User: The target is LSU ribosomal protein L18AE.

Target sequence: MPHPTGPTDPNTEALIKAMKKKKEKFYLNLARHLAKSARSKVPVNVTKIGKFANNEPVAVPGKVLGSGEIKKPVVVYALSFSKSARRKITASGGKCLPLQDVDKKARIMI

Starting minibinder: DYYSEEEYENFVMELLGIAREYAKKGDVEGYRRKAEEVVERIKSKGLRIPAAEIADIVKSALEDAMEELEEAQ

Predicted complex (target, then binder):
């Protein structure tokens, strides 16, 4: 079973396919990271988003967790958000948006 | 009173890993004891994170782990 190296979720596979059809470097790179999510089991948390976002939207090819703190408003696109992550991002003035709606100005954050 | 981005992320991720382990066991008290050990270790290495932030990181790690377990059921 080839789970450590690729996605196993049909919805994620459909998103990867849709992004590859755009034929743009940003979306191809995002799709590549989505395909690696099972191999990289380290989630992105609000701490990393808050410390490394540089006044730009953030795209996370995976689930965002609420560990740590975030003290500034960040627009975040992700596959999903934990309840804690959604609470903290929203409380700081940010937004939690689905990854399918990602703006190519966003910074991909691993 | 300075810490690198990598050291901070490693601390947060270590707690999440511990929280996942203890959530599967249903052992919140065990998680607290292990988390305290990790916190003391990072303090002894000179990482200076405000106490309220530490408490929130410890709490959030367990919350996230419990949520993951519930979603898997």
């Amino acid at each position: 079973m080839p789970h450590p190296t690729g996605p196993t979720d049909p919805n994620t596979e459909a998103l990867i396919k849709a992004m590859k059809k755009k034929k743009e470097k940003f979306y191809l790179n995002l799709a590549r990271h989505l395909a690696k999510s099972a191999r990289s089991k380290v989630p992105v948390n609000v701490t990393k988003i808050g410390k490394f976002a540089n006044n730009e939207p953030v795209a996370v090819p995976g689930k965002v967790l609420g560990s740590g703190e975030i003290k500034k408003p960040v627009v975040v696109y992700a596959l999903s958000f934990s309840k804690s992550a959604r609470r903290k991002i929203t409380a700081s003035g940010g937004k939690c948006l689905p990854l399918q709606d990602v703006d190519k100005k966003a910074r991909i954050m691993i | 009173d300075y810490y690198s981005e990598e050291e901070y992320e490693n601390f947060v991720m270590e707690l999440l890993g511990i929280a996942r382990e203890y959530a599967k066991k249903g052992d919140v008290e065990g998680y607290r004891r292990k988390a305290e050990e990790v916190v003391e270790r990072i303090k002894s290495k000179g990482l200076r994170i405000p106490a309220a932030e530490i408490a929130d990181i410890v709490k959030s790690a367990l919350e996230d782990a419990m949520e993951e377990l519930e979603e898997a059921q």

Every structure and outcome here comes from computational prediction rather than from an assay.

The first round makes the substitution E68M in the binder's helix 3, where glutamate only grazes target K63 and L65. What happens?

Model: It comes out ahead in the prediction and becomes the parent sequence. Methionine rests against both residues, probably because its flexible, nonpolar chain suits leucine and the hydrocarbon stem of lysine. Elsewhere, binder S60 gains contact with target S67, while binder M13 leaves target V42.

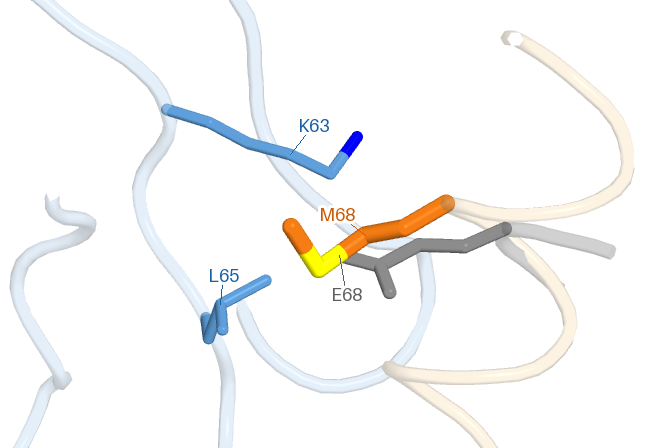
E68M beside target K63 and L65, with the old side chain gray, the new one orange and target residues blue. Each close-up shows one of several predicted models, with close polar atoms joined by dashes; the text counts only contacts that most of the models share.

User: What about A61N in helix 3, where alanine's backbone hydrogen-bonds to target S67?

Model: The prediction is about level, so the parent sequence stays. Asparagine only brushes S67, apparently adding little in this setting.

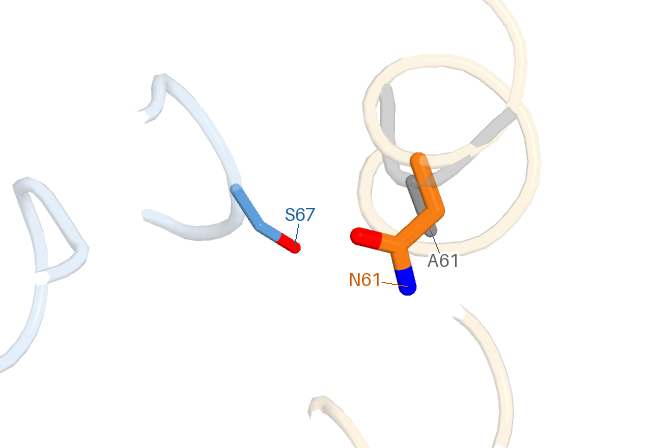
A61N near target S67.

User: And A61L, at that same alanine beside target S67?

Model: It underperforms in silico and is dropped. No reliable pose emerges, so the cause is uncertain, though leucine may be too bulky here.

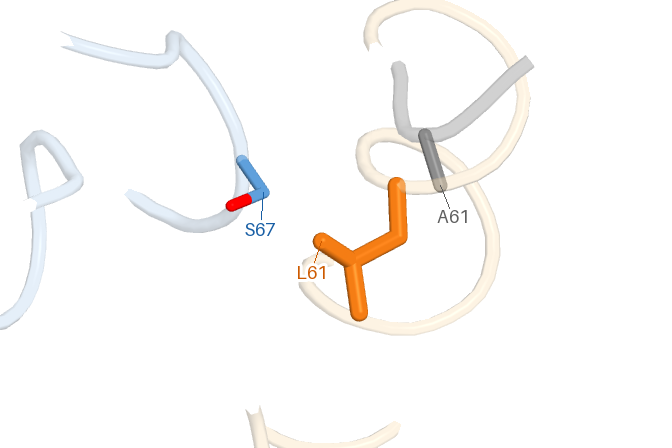
A61L near target S67.

User: Binder L16 in helix 1 lies against target L65, and binder E71 in helix 3 forms a salt bridge with target K63. How does L16Y/E71Q fare?

Model: The pair comes out behind in the prediction and is not kept. Its placement is uncertain. Tyrosine could crowd the leucine contact and glutamine removes a charge, but this round cannot separate their effects.

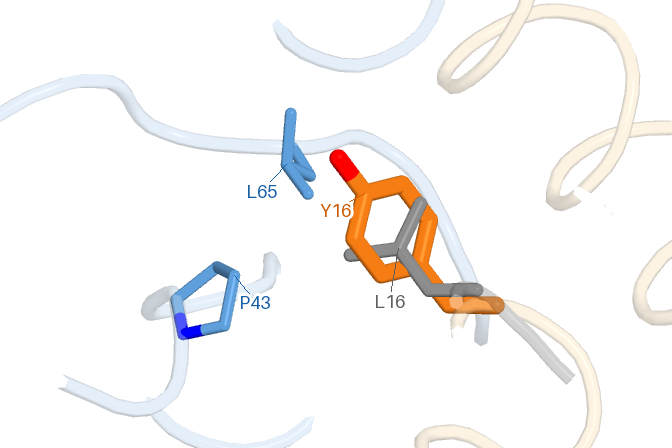
L16Y with target P43 and L65.

User: Binder D64 in helix 3 touches target L65 and hydrogen-bonds to target S82 and the G66 backbone. What does D64N do?

Model: It falls far behind in the prediction, leaving no trustworthy pose, so aspartate stays. Asparagine is similar in size but neutral, and trades an acceptor oxygen for a donor group. That suggests the site prefers a carboxylate.

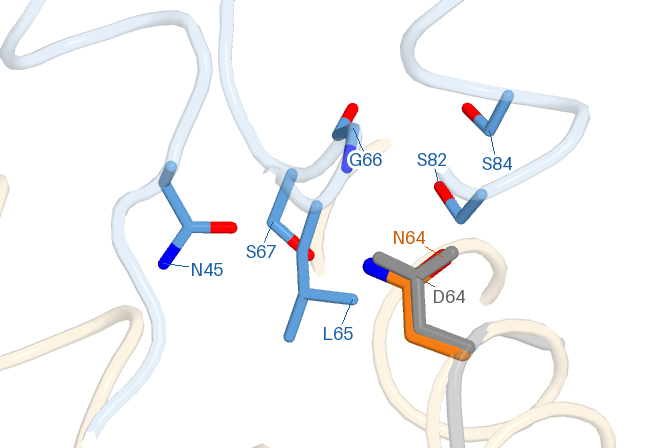
D64N laid onto the parent's pose, with target N45, L65, G66, S67, S82 and S84.

User: What about L16H, replacing the binder leucine that meets target L65?

Model: This underperforms in silico, and leucine is retained. Histidine contacts target P43 instead, which seems a poor trade for the nonpolar pairing of two leucines.

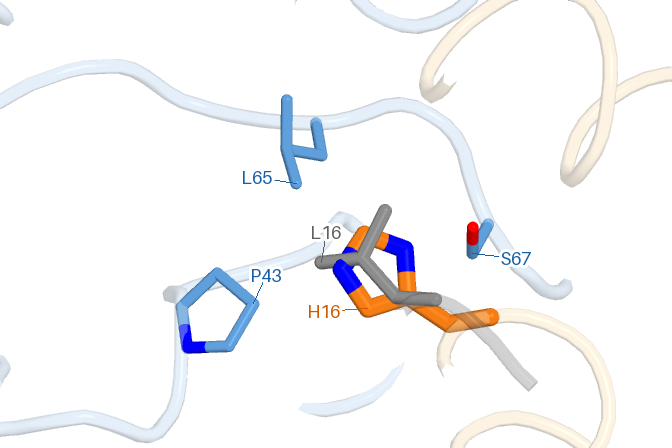
L16H with target P43, L65 and S67.

User: Binder V12 in helix 1 just reaches target N45 and S67. How does V12I do?

Model: It outperforms the parent sequence in silico and is carried forward. Isoleucine settles against target T47 and S67. Its extra carbon probably fills space that valine leaves open, while keeping the branched shape.

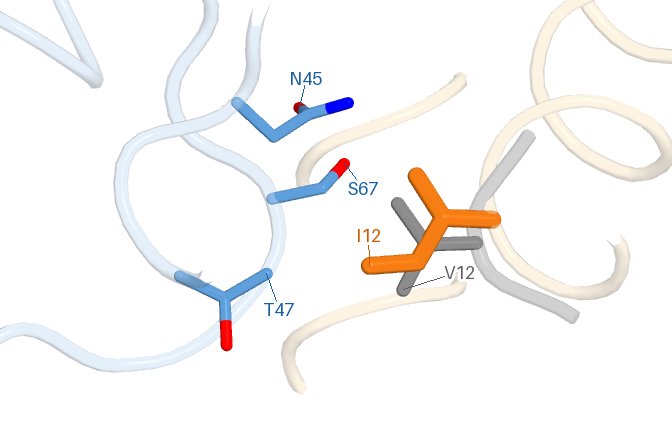
V12I with target N45, T47 and S67.

User: On this parent, binder A61 lightly touches target S67. What does A61N give now?

Model: This time it comes out ahead in the prediction and joins the parent sequence. Asparagine now hydrogen-bonds to S67. The two backgrounds differ only by V12I, so binder I12, which also touches S67, may help align the partners. A neutral substitution can be worth revisiting once its surroundings change.

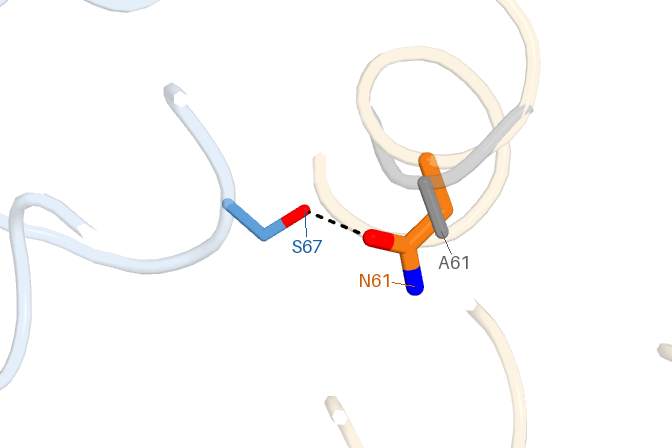
A61N beside target S67.

User: What happens with E71G, at the binder glutamate paired with target K63?

Model: The variant lands behind in the prediction and is set aside. Glycine makes no lasting target contact, although binder E5 picks up target F52. The lost salt bridge is a likely cost, and glycine may also loosen the helix end.

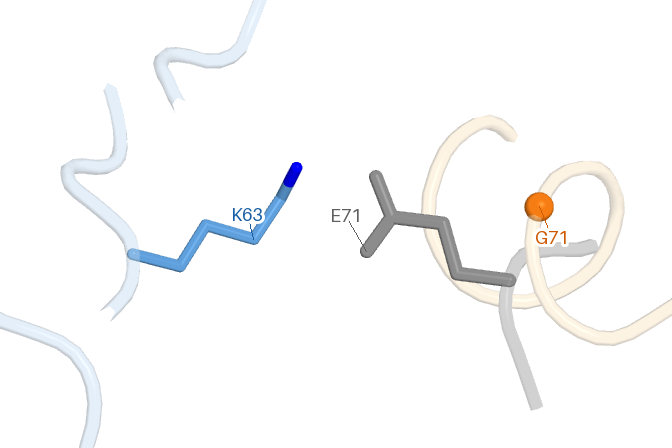
E71G near target K63.

User: How about D64I, replacing the aspartate that meets target L65, G66 and S82?

Model: It underperforms by a wide margin in silico and is discarded. There is no dependable pose to inspect, but an isoleucine side chain cannot make aspartate's hydrogen bonds, which plausibly explains the drop.

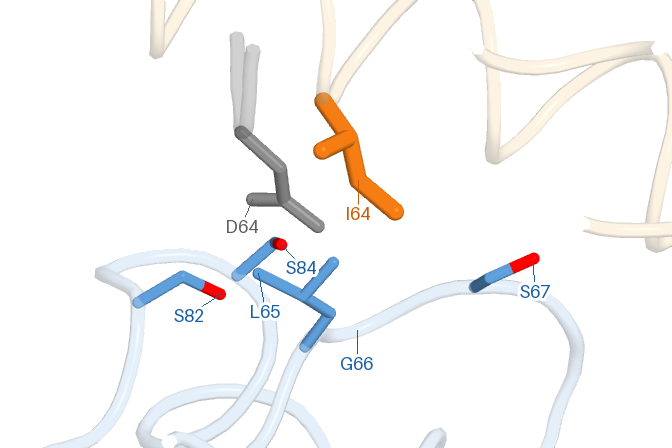
D64I with target L65, G66, S67, S82 and S84.

User: And D64L, at the same hydrogen-bonding aspartate?

Model: Leucine also comes out far behind in the prediction, without a settled pose, and is not kept. Despite neighbouring target L65, nonpolar bulk seems unable to replace the polar contacts.

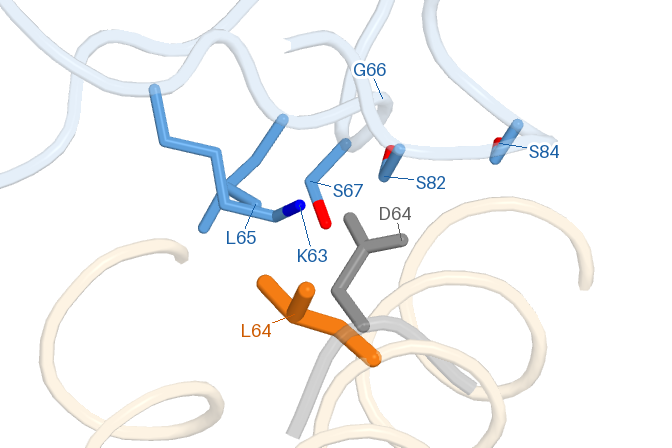
D64L laid onto the parent's pose, with target K63, L65, G66, S67, S82 and S84.

User: Binder Y8 in helix 1 leans on target T47. What does Y8A do?

Model: It underperforms in silico, so the parent sequence is unchanged. Alanine has no consistent target contact, and the likely cost is losing the ring's packing with nothing to compensate.

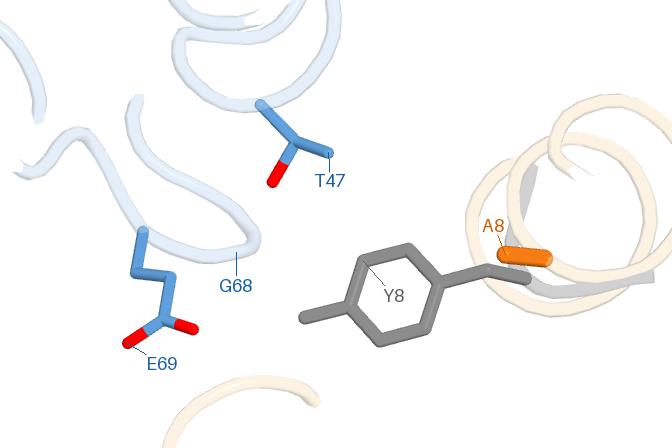
Y8A with target T47, G68 and E69.

User: What about D64E, again where aspartate engages target L65, G66 and S82?

Model: The prediction puts it far behind, and aspartate stays. Glutamate keeps those contacts and even adds a hydrogen bond to target S84. However, binder S60 loses its bond to S84, and binder M68 leaves target K63. The local contacts do not explain so large a drop, but the longer chain may shift the helix. Length appears to matter along with charge.

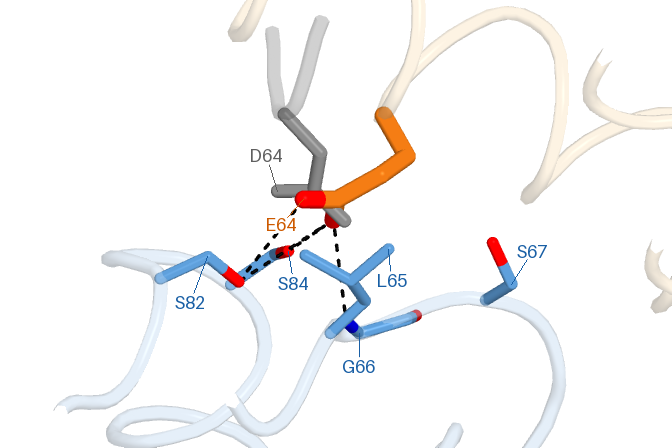
D64E with target L65, G66, S67, S82 and S84.

User: How does E71H fare, at the salt bridge to target K63?

Model: It underperforms heavily in silico and is dropped. Histidine, mostly neutral, finds no stable partner. Binder E5 gains target F52, as with glycine, but here binder M68 also loses K63, which may account for the larger setback.

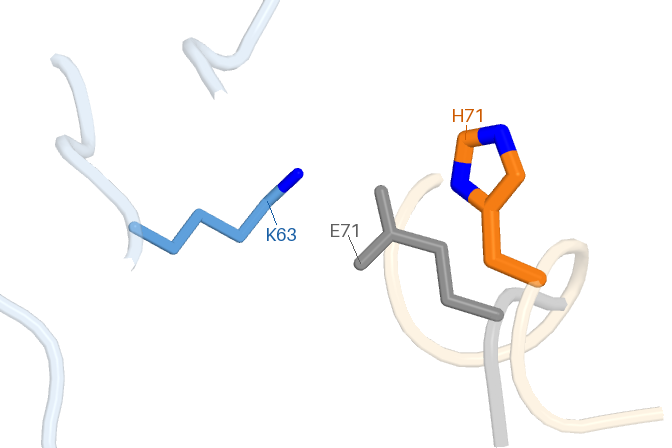
E71H near target K63.

User: Binder M13 in helix 1 skims target N45, and binder E63 in helix 3 skims target S84. What about M13T/E63N?

Model: Together they come out behind in the prediction, and neither is kept. Neither new residue holds a target contact, though binder S60 gains one with target S67. These small changes do not clearly explain the result. Both replacements favor helices less than the originals, which could contribute.

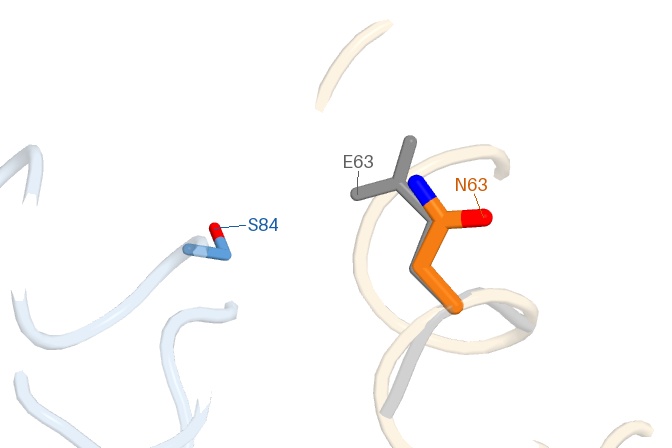
E63N near target S84.

User: Binder Y8 rests on target T47, and binder S60 in helix 3 hydrogen-bonds to target S84. What does Y8K/S60T give?

Model: The pair outperforms the parent sequence in silico, and both are carried forward. Lysine has no persistent target contact, while threonine fits against target G66 and S67. Binder I12 also gains packing with T47, and binder D64 gains a hydrogen bond to S84. These gains may outweigh losing the tyrosine, perhaps through threonine's added methyl group, but neither substitution is tested alone.

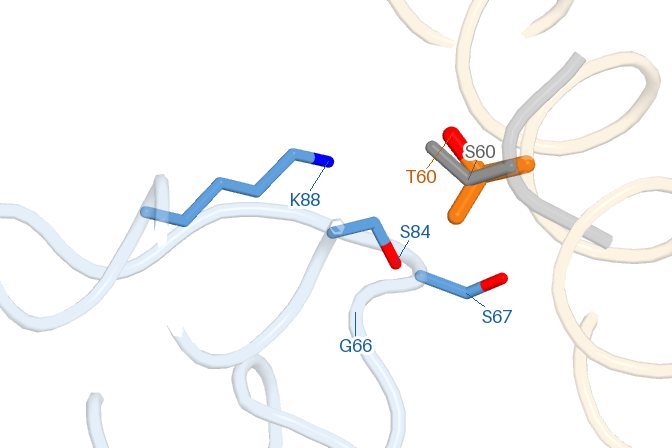
S60T with target G66, S67, S84 and K88.

User: And D1N, in the binder's opening loop, where aspartate has no regular target contact?

Model: It is roughly even in silico, so the parent sequence stands. Asparagine also stays clear of the target, probably too distant to matter.

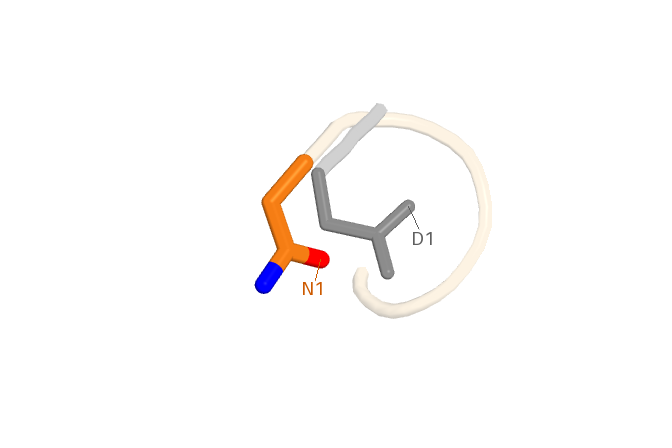
D1N, with no target residue close enough to be drawn.

User: Which design is best overall?

Model: The one carrying Y8K/V12I/S60T/A61N/E68M. It comes out far ahead of the start in the prediction, with a confidently modelled interface.

Final sequence: DYYSEEEKENFIMELLGIAREYAKKGDVEGYRRKAEEVVERIKSKGLRIPAAEIADIVKTNLEDAMEMLEEAQ

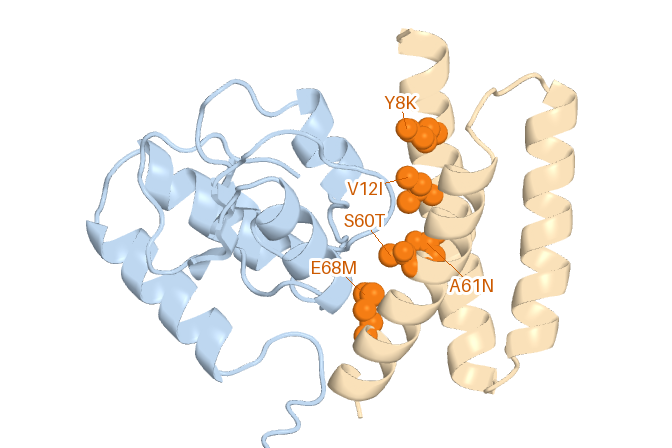
The final complex, with the target pale blue, the binder pale orange and side chains that differ from the start as orange spheres.

User: What does this target want from a binder?

Model: Above all, the predictions favor aspartate at binder position 64, hydrogen-bonding to target S82, S84 and the G66 backbone. Around it, they favor moderate nonpolar side chains: binder I12 against target T47 and S67, L16 against target L65, and M68 against target K63 and L65. Binder N61 offers target S67 a hydrogen bond when I12 is present, and binder T60 fits target G66 and S67, though its benefit is seen only together with K8.

Acidic residues meet the target's lysines, with binder E71 pairing with K63 and the untested binder D56 with K88. The predictions argue against replacing binder D64, even with asparagine or glutamate, and against removing the charge at 71. They also disfavor leucine at 61, histidine at 16 and simply trimming position 8 to alanine.